# A minibinder for an Acetobacteraceae tetratricopeptide repeat protein

Target sequence: MNYQLSPYHRHFLFPTWIRRIRARKIIRLANQARDARQWSLATENFHEALKQVPHRYDLWVQYGHALKESGLIIDAELSYRIALHGNPECADTYLQLGHVLKLQNRLAEAKAAYQEASRLDPNLSKNI

Starting binder: MISDKEIEELARQFFSYVLRLADGIPLSEKEQKDFSDLFEKLKKKGYPEERLELYLDYAKKMNK

The two are predicted to dock like this:
């Protein structure tokens, strides 16, 4: 049985470890673009990195930051929500979610996100 | 042209299915059709297809 086929087996062109090696290079490019405030390039490189290593929830946060700085506020929200799906106890990410919800005039939802951030880290409530 | 607010609402609805799939919660036949319809509506309204595909890939890879 050389082929333990799920419907998705043939869609993986490369093993996980090769994808991680590729992702390191792309992540460096993304961080360089972010640090240079080249937000469009940063979003492109974070997007490509997340195709390779979607379990890197810290990168979903960074993708969200780059999207927000690019003015893509709804997309930033969705990226932060993926980050929280993987790391649901990250107070800073809830704070960022609150900010992007506020920018969308979704004030009740922003309040709920800020309340969750404060629950997870009471020191953050002084900065909301 | 439909408002940015409608695109935002459709994207959030699409994304709610993404999270359910990532959690391994199966979609009914009706929900699968709704999900597929949301994908096509968002494409038609100009939402970036590559971003929809990224979310789908996330859900598929988490649903192992």
């Amino acid at each position: 049985m050389n082929y333990q086929l799920s419907p998705y087996h043939r869609h993986f062109l490369f093993p996980t470890w090769i994808r991680r090696i590729r992702a390191r290079k792309i992540i460096r490019l993304a961080n360089q673009a972010r640090d240079a405030r080249q937000w469009s390039l940063a979003t492109e490189n974070f997007h490509e990195a997340l195709k390779q290593v979607p379990h890197r929830y810290d990168l979903w946060v960074q993708y969200g930051h780059a999207l927000k700085e690019s003015g893509l506020i709804i997309d930033a929200e969705l990226s932060y929500r993926i980050a929280l799906h993987g790391n649901p106890e990250c107070a800073d990410t809830y704070l960022q979610l609150g900010h992007v919800l506020k920018l969308q005039n979704r004030l009740a939802e922003a309040k709920a996100a800020y309340q969750e951030a404060s629950r997870l880290d009471p020191n953050l409530s002084k900065n909301i | 042209m439909i408002s940015d607010k409608e695109i935002e609402e459709l994207a959030r609805q699409f994304f709610s299915y993404v999270l359910r799939l990532a959690d391994g919660i199966p979609l009914s036949e009706k929900e699968q059709k709704d999900f597929s319809d949301l994908f096509e509506k968002l494409k038609k309204k100009g939402y970036p297809e590559e971003r929809l595909e990224l979310y789908l890939d996330y859900a598929k890879k988490m649903n192992k």

All structures and binding outcomes here are computed predictions, with no experiment behind them.

## Binder helix 1 and the target's L78 to H85 stretch

Is predicted binding worse or better with L19F and E50S? Worse than the reference, meaning the best design so far, here the starting binder. In helix 1, L19 rests against target H85, while the larger phenylalanine also reaches target R81 and I82. Position 50, in helix 3, only grazes target H47 either way. Binder Y58 loses its hydrogen bond to target Y57.

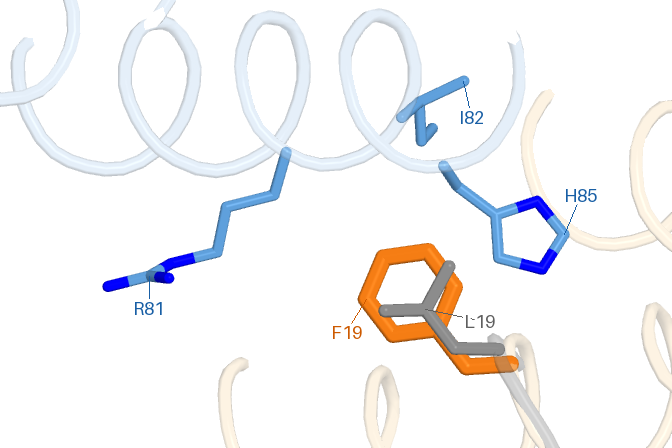
L19F beside target R81, I82 and H85, with the old side chain gray, the new one orange and target residues blue. The close-ups each come from a single predicted structure, whose polar contacts are dashed; some don't hold up in repeat predictions, and the text doesn't count them.

Do R12Y and F15Q make this a better binder in the prediction? No, a worse one. Y12 replaces a like-charge pairing with target R106 by a hydrogen bond. F15 lies across target L78, R81 and I82, whereas Q15 keeps L78, hydrogen-bonds to R81 and leaves I82. The binder shifts. Lost hydrophobic contact may outweigh the new bonds, though either swap could be responsible.

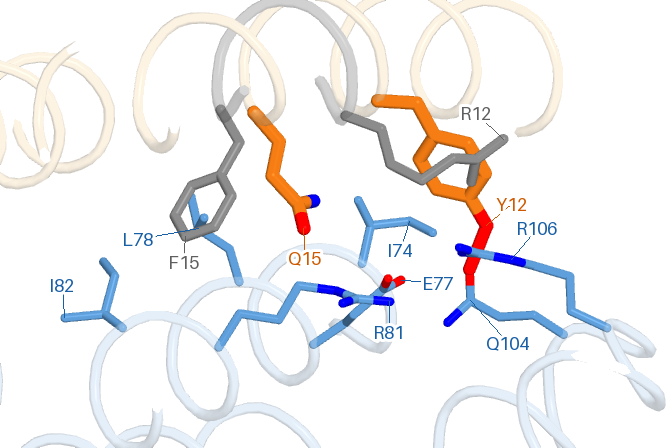
R12Y and F15Q with target I74, E77, L78, R81, I82, Q104 and R106.

Does L19F alone improve predicted binding? No, it makes it worse. The ring again adds target R81 and I82, but binder F15 loses R81, and binder R51 and Y58 lose hydrogen bonds to target Y63 and Y57. A bulkier residue here seems to unsettle other contacts.

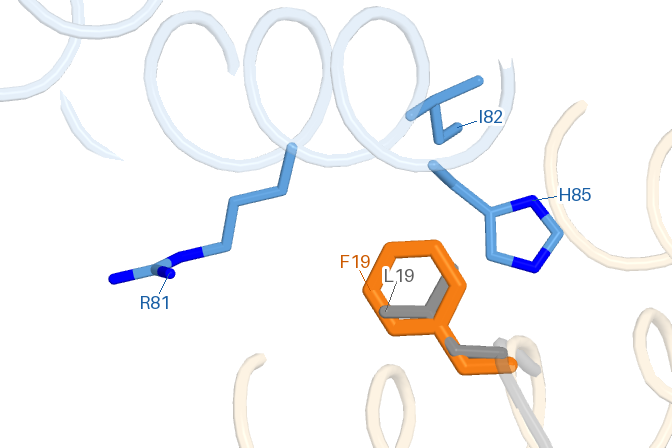
L19F with target R81, I82 and H85.

## Around target I74 and D75

Is the R51V design expected to keep, gain or lose binding? Likely to keep it. R51, in helix 3, forms a salt bridge with target D75 and a hydrogen bond to target Y63. Valine can make neither and merely brushes both residues, so these polar links appear dispensable.

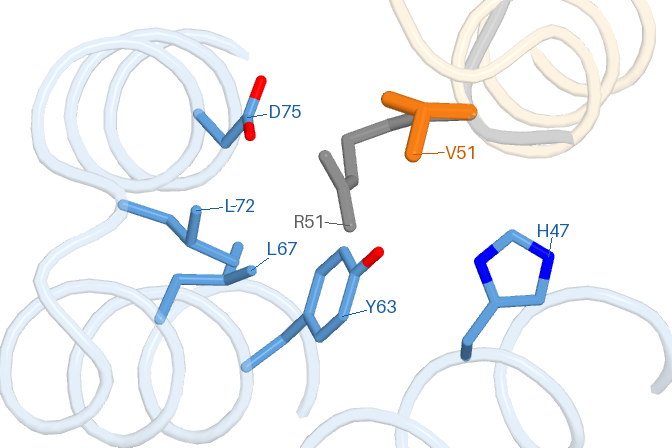
R51V with target H47, Y63, L67, L72 and D75.

True or false: A11T weakens predicted binding. False; it barely shifts. In helix 1, A11 hardly reaches target L78, while threonine meets target I74. Binder F15 trades target R81 and I82 for I74 and D75, so gains and losses may cancel.

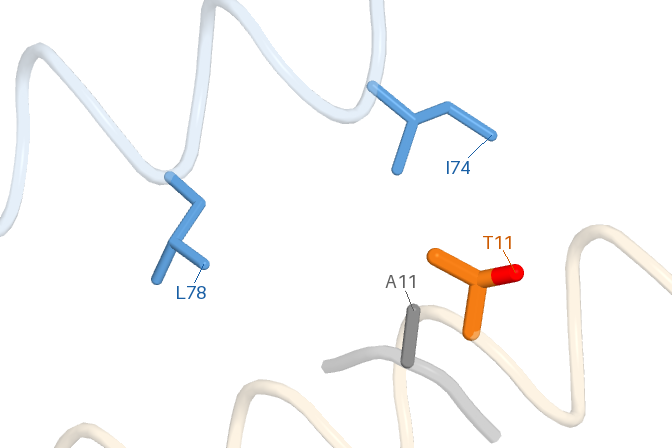
A11T near target I74 and L78.

## Binder helix 3 and the tail

Is binding expected to be worse or better with K64M? Neither. Lysine and methionine both lack a lasting target contact at the binder's last position. A salt bridge appears elsewhere, between binder R12 and target E77, without evident benefit.

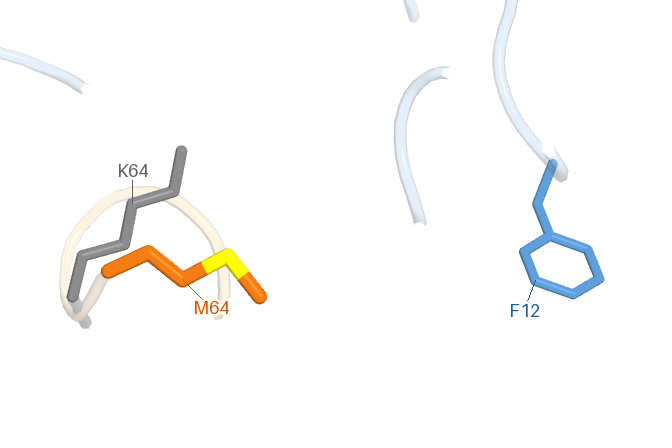
K64M with target F12.

Does K60W make this a better binder, as modelled? No, it's no different. K60 leans against target Y8, which the tryptophan only skims. A large hydrophobic ring probably offers little when it finds so little surface to cover.

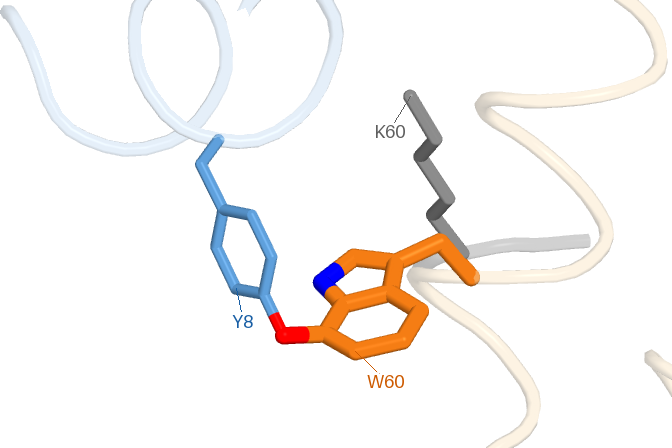
K60W near target Y8.

Does L54I improve computed binding? No, it makes it worse. L54 nestles among target H47, L50, K51, W60 and Y63. Isoleucine loses K51 and Y63, and binder R51's hydrogen bond to Y63 goes too. Isoleucine is the same size but branches nearer the backbone, which suggests that this pocket selects for shape.

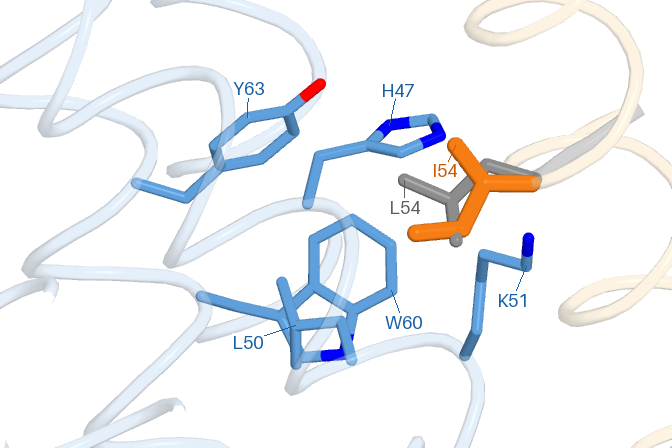
L54I among target H47, L50, K51, W60 and Y63.

Should we expect A11G with R51Q to keep, gain or lose binding? Likely to keep it. Glycine gives up a faint contact with target L78. Glutamine loses the salt bridge but still touches target D75 and hydrogen-bonds to target Y63, while binder Y55 gains a hydrogen bond to D75. Again, position 51 seems not to need a charge.

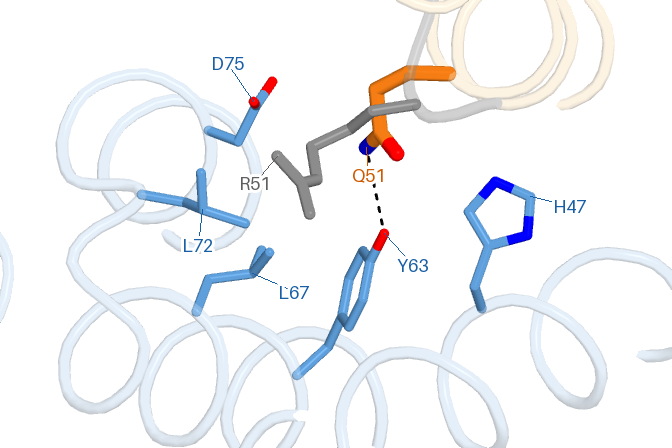
R51Q with target H47, Y63, L67, L72 and D75.

True or false: E50S with K61E makes a weaker predicted binder. False, it makes a stronger one, and this design becomes the reference. E50 only grazes target H47, while S50 forms a backbone hydrogen bond with it. K61 touches target F12 and P54 and hydrogen-bonds to the backbone of target K51; E61 retains just a light touch on P54.

The binder shifts, moving its F15 toward target I74 and D75 and its L19 from target H85 toward L78. The gain may come from this reseating, and neither swap can take the credit alone.

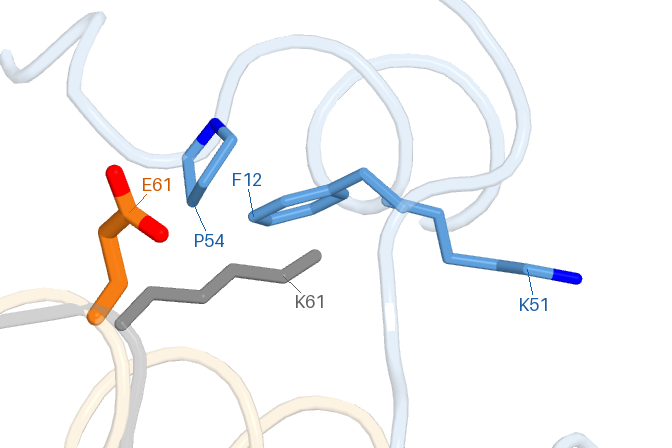
K61E with target F12, K51 and P54.

## The hydrophobic contacts and their neighbors

Is modelled binding worse or better with L19F and L21I? Worse. L19 now lies against target L78 and R81, and phenylalanine extends to I82 and H85. Binder A22 loses its contact and backbone hydrogen bond with H85, possibly displaced by the ring. Position 21, also in helix 1, has no stable target contact with either residue.

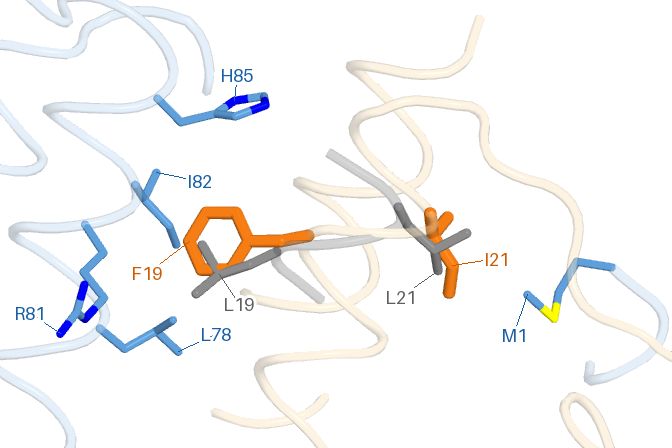
L19F and L21I with target M1, L78, R81, I82 and H85.

Are L54K and K60E predicted to make a better binder? No, a far worse one. K54 keeps leucine's pocket neighbors and adds a hydrogen bond to target Y63, while position 60 moves from target Y8 to a hydrogen bond with H9. A charge buried in a largely hydrophobic pocket, beside target K51, is a plausible cause, though this design alone cannot separate the swaps.

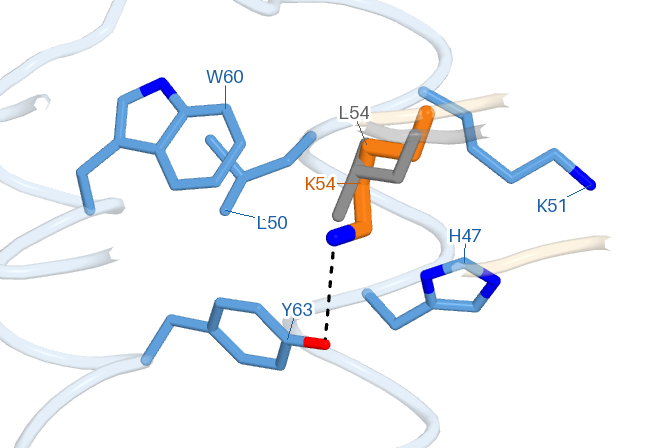
L54K among target H47, L50, K51, W60 and Y63.

Do E8I and F15E improve predicted binding? No, they make it far worse. Position 8, in helix 1, touches target I74 either way. F15 covers target I74, D75 and L78; glutamate keeps L78 and forms a salt bridge with R81, but sits near the like-charged E77. The binder shifts and its R12 loses a hydrogen bond to target Q104. Charge probably suits this hydrophobic patch poorly, although E8I may contribute.

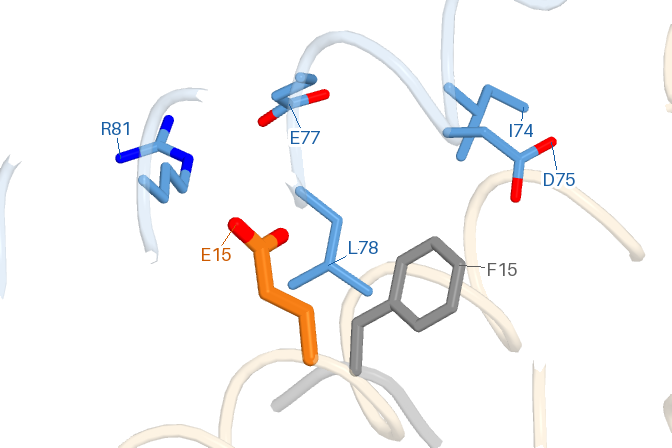
F15E with target I74, D75, E77, L78 and R81.

Would F15Y with S36L be expected to keep, gain or lose binding? Likely to lose it. Tyrosine stays against target I74 and L78, and now hydrogen-bonds to D75. Position 36, in helix 2, has no sustained target contact before or after. The new bond may not repay the cost of partly burying a hydroxyl, but an indirect effect of S36L remains possible.

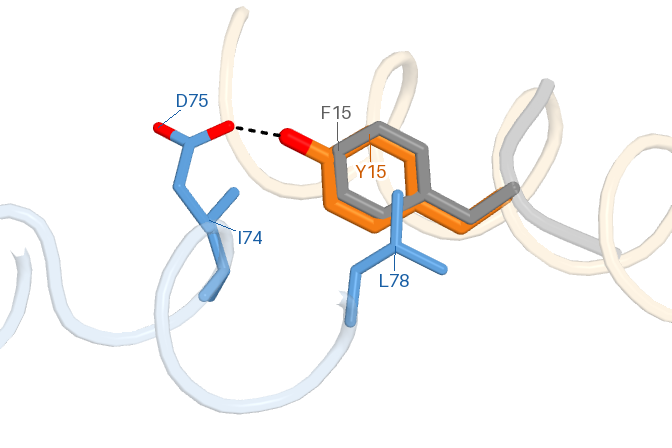
F15Y with target I74, D75 and L78.

True or false: Y47N with L56I weakens computed binding. True, it becomes much weaker. Y47, in the loop before helix 3, hydrogen-bonds to target D75, which the shorter asparagine does not reach. L56, in helix 3, touches target Y8, and isoleucine loses that contact. Either loss could matter, as could a change in the binder's own packing.

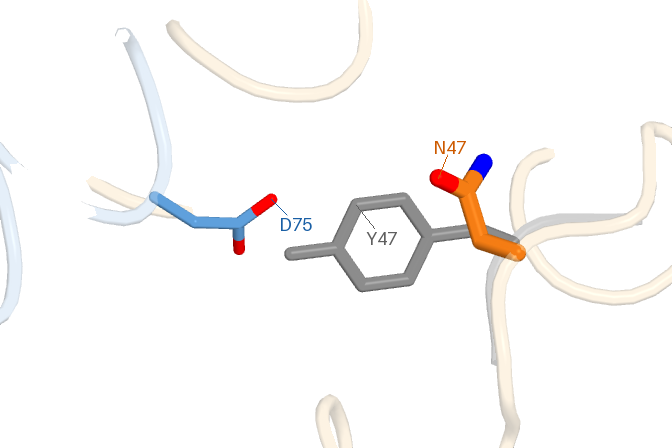
Y47N with target D75.

## The surfaces near target H85 and Y8

Is predicted binding worse or better with L19F alone on this reference? Worse. The side chain leaves target L78, keeps R81 and adds I82 and H85. Binder F15 loses target D75, and binder Y58 its hydrogen bond to target Y57. The swap is thus unfavorable in both settings, apparently too bulky for the site.

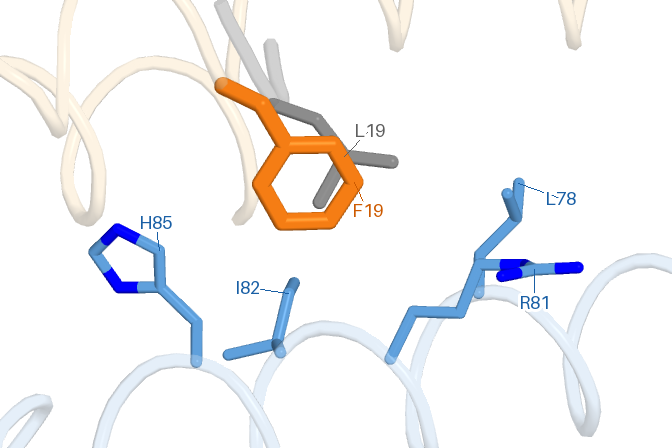
L19F with target L78, R81, I82 and H85.

Do L19D and D57E make a better binder, by prediction? No, a worse one. Aspartate exchanges leucine's contacts with target L78 and R81 for a hydrogen bond to H85, while binder A22 and Y58 lose their own bonds to that histidine. In helix 3, D57E removes only a marginal contact with target R10. Position 19 seems the likelier cause, though it is not isolated.

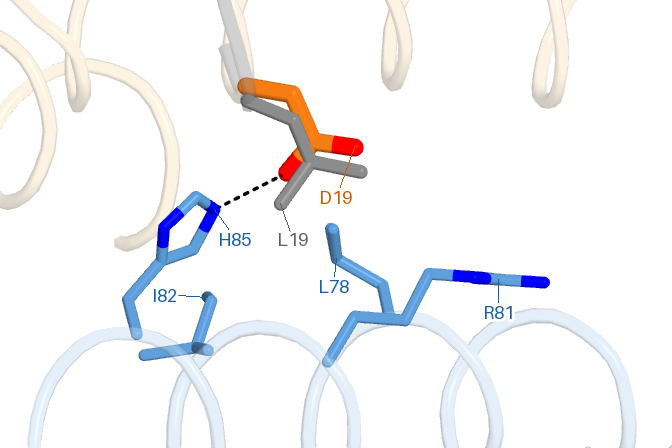
L19D with target L78, R81, I82 and H85.

Does K60E alone improve modelled binding? No, it's roughly neutral. The side chain again leaves target Y8 and hydrogen-bonds to H9. Since the charge reversal is tolerated, the large drop seen with L54K and K60E together points to L54K.

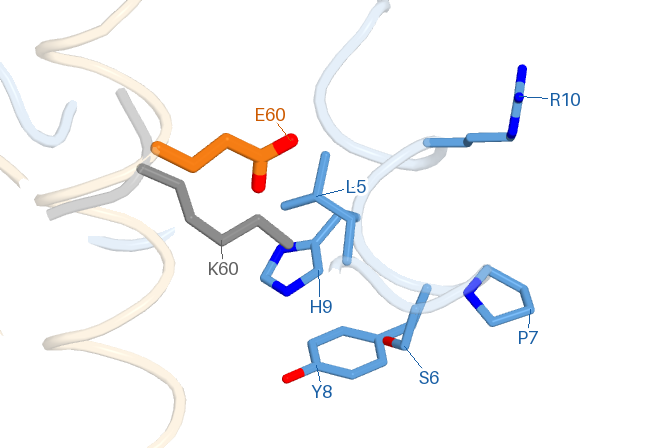
K60E beside target L5, S6, P7, Y8, H9 and R10.

Is the F15L design expected to keep, gain or lose binding? Likely to gain it, and it becomes the reference. Phenylalanine lies against target I74, D75 and L78, whereas leucine settles against L78, R81 and I82. The binder shifts: its L19 returns to target H85, and its D23 hydrogen-bonds to that residue. Leucine stays hydrophobic with less bulk, which may let helix 1 seat more comfortably.

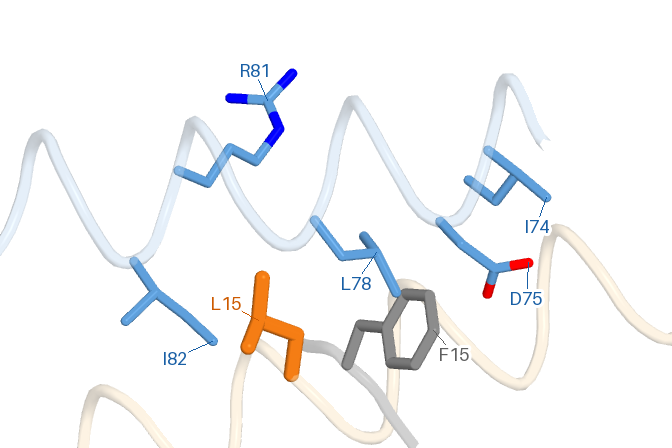
F15L with target I74, D75, L78, R81 and I82.

## What this target wants

The best design carries F15L, E50S and K61E. It is predicted to bind far better than the start, with a confidently modelled interface.

Final binder: MISDKEIEELARQFLSYVLRLADGIPLSEKEQKDFSDLFEKLKKKGYPESRLELYLDYAKEMNK

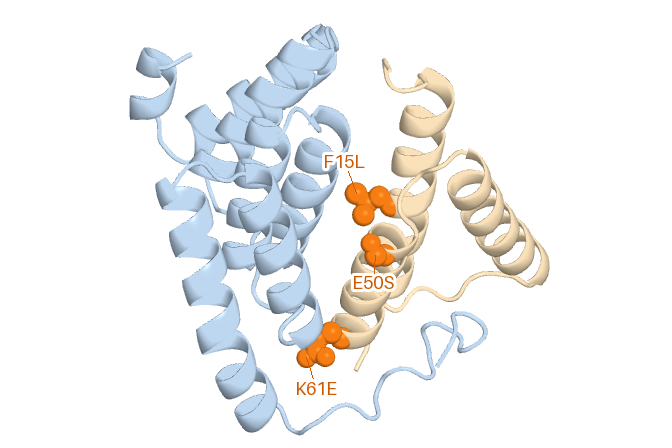
The final complex, with the target pale blue, the binder pale orange and the side chains that differ from the start as orange spheres.

The predictions favor leucine at three binder positions: 15 against target L78, R81 and I82; 19 against target H85; and 54 in the pocket around target L50, W60 and Y63. Binder Y55 and Y58 add aromatic contact with target W60 and I82, though neither is varied here.

They also favor keeping S50 and E61 together, and retaining Y47, which hydrogen-bonds to target D75, along with L56; these residues are judged only as pairs. Binder positions 11, 51, 60 and 64 tolerate the swaps tried.

The predictions argue against polar or charged residues at binder position 15, phenylalanine or aspartate at 19, and isoleucine or lysine at 54, with the clearest evidence against L19F and L54I. At these sites, a well-fitting hydrophobic side chain appears to matter more than extra bulk or an added hydrogen bond.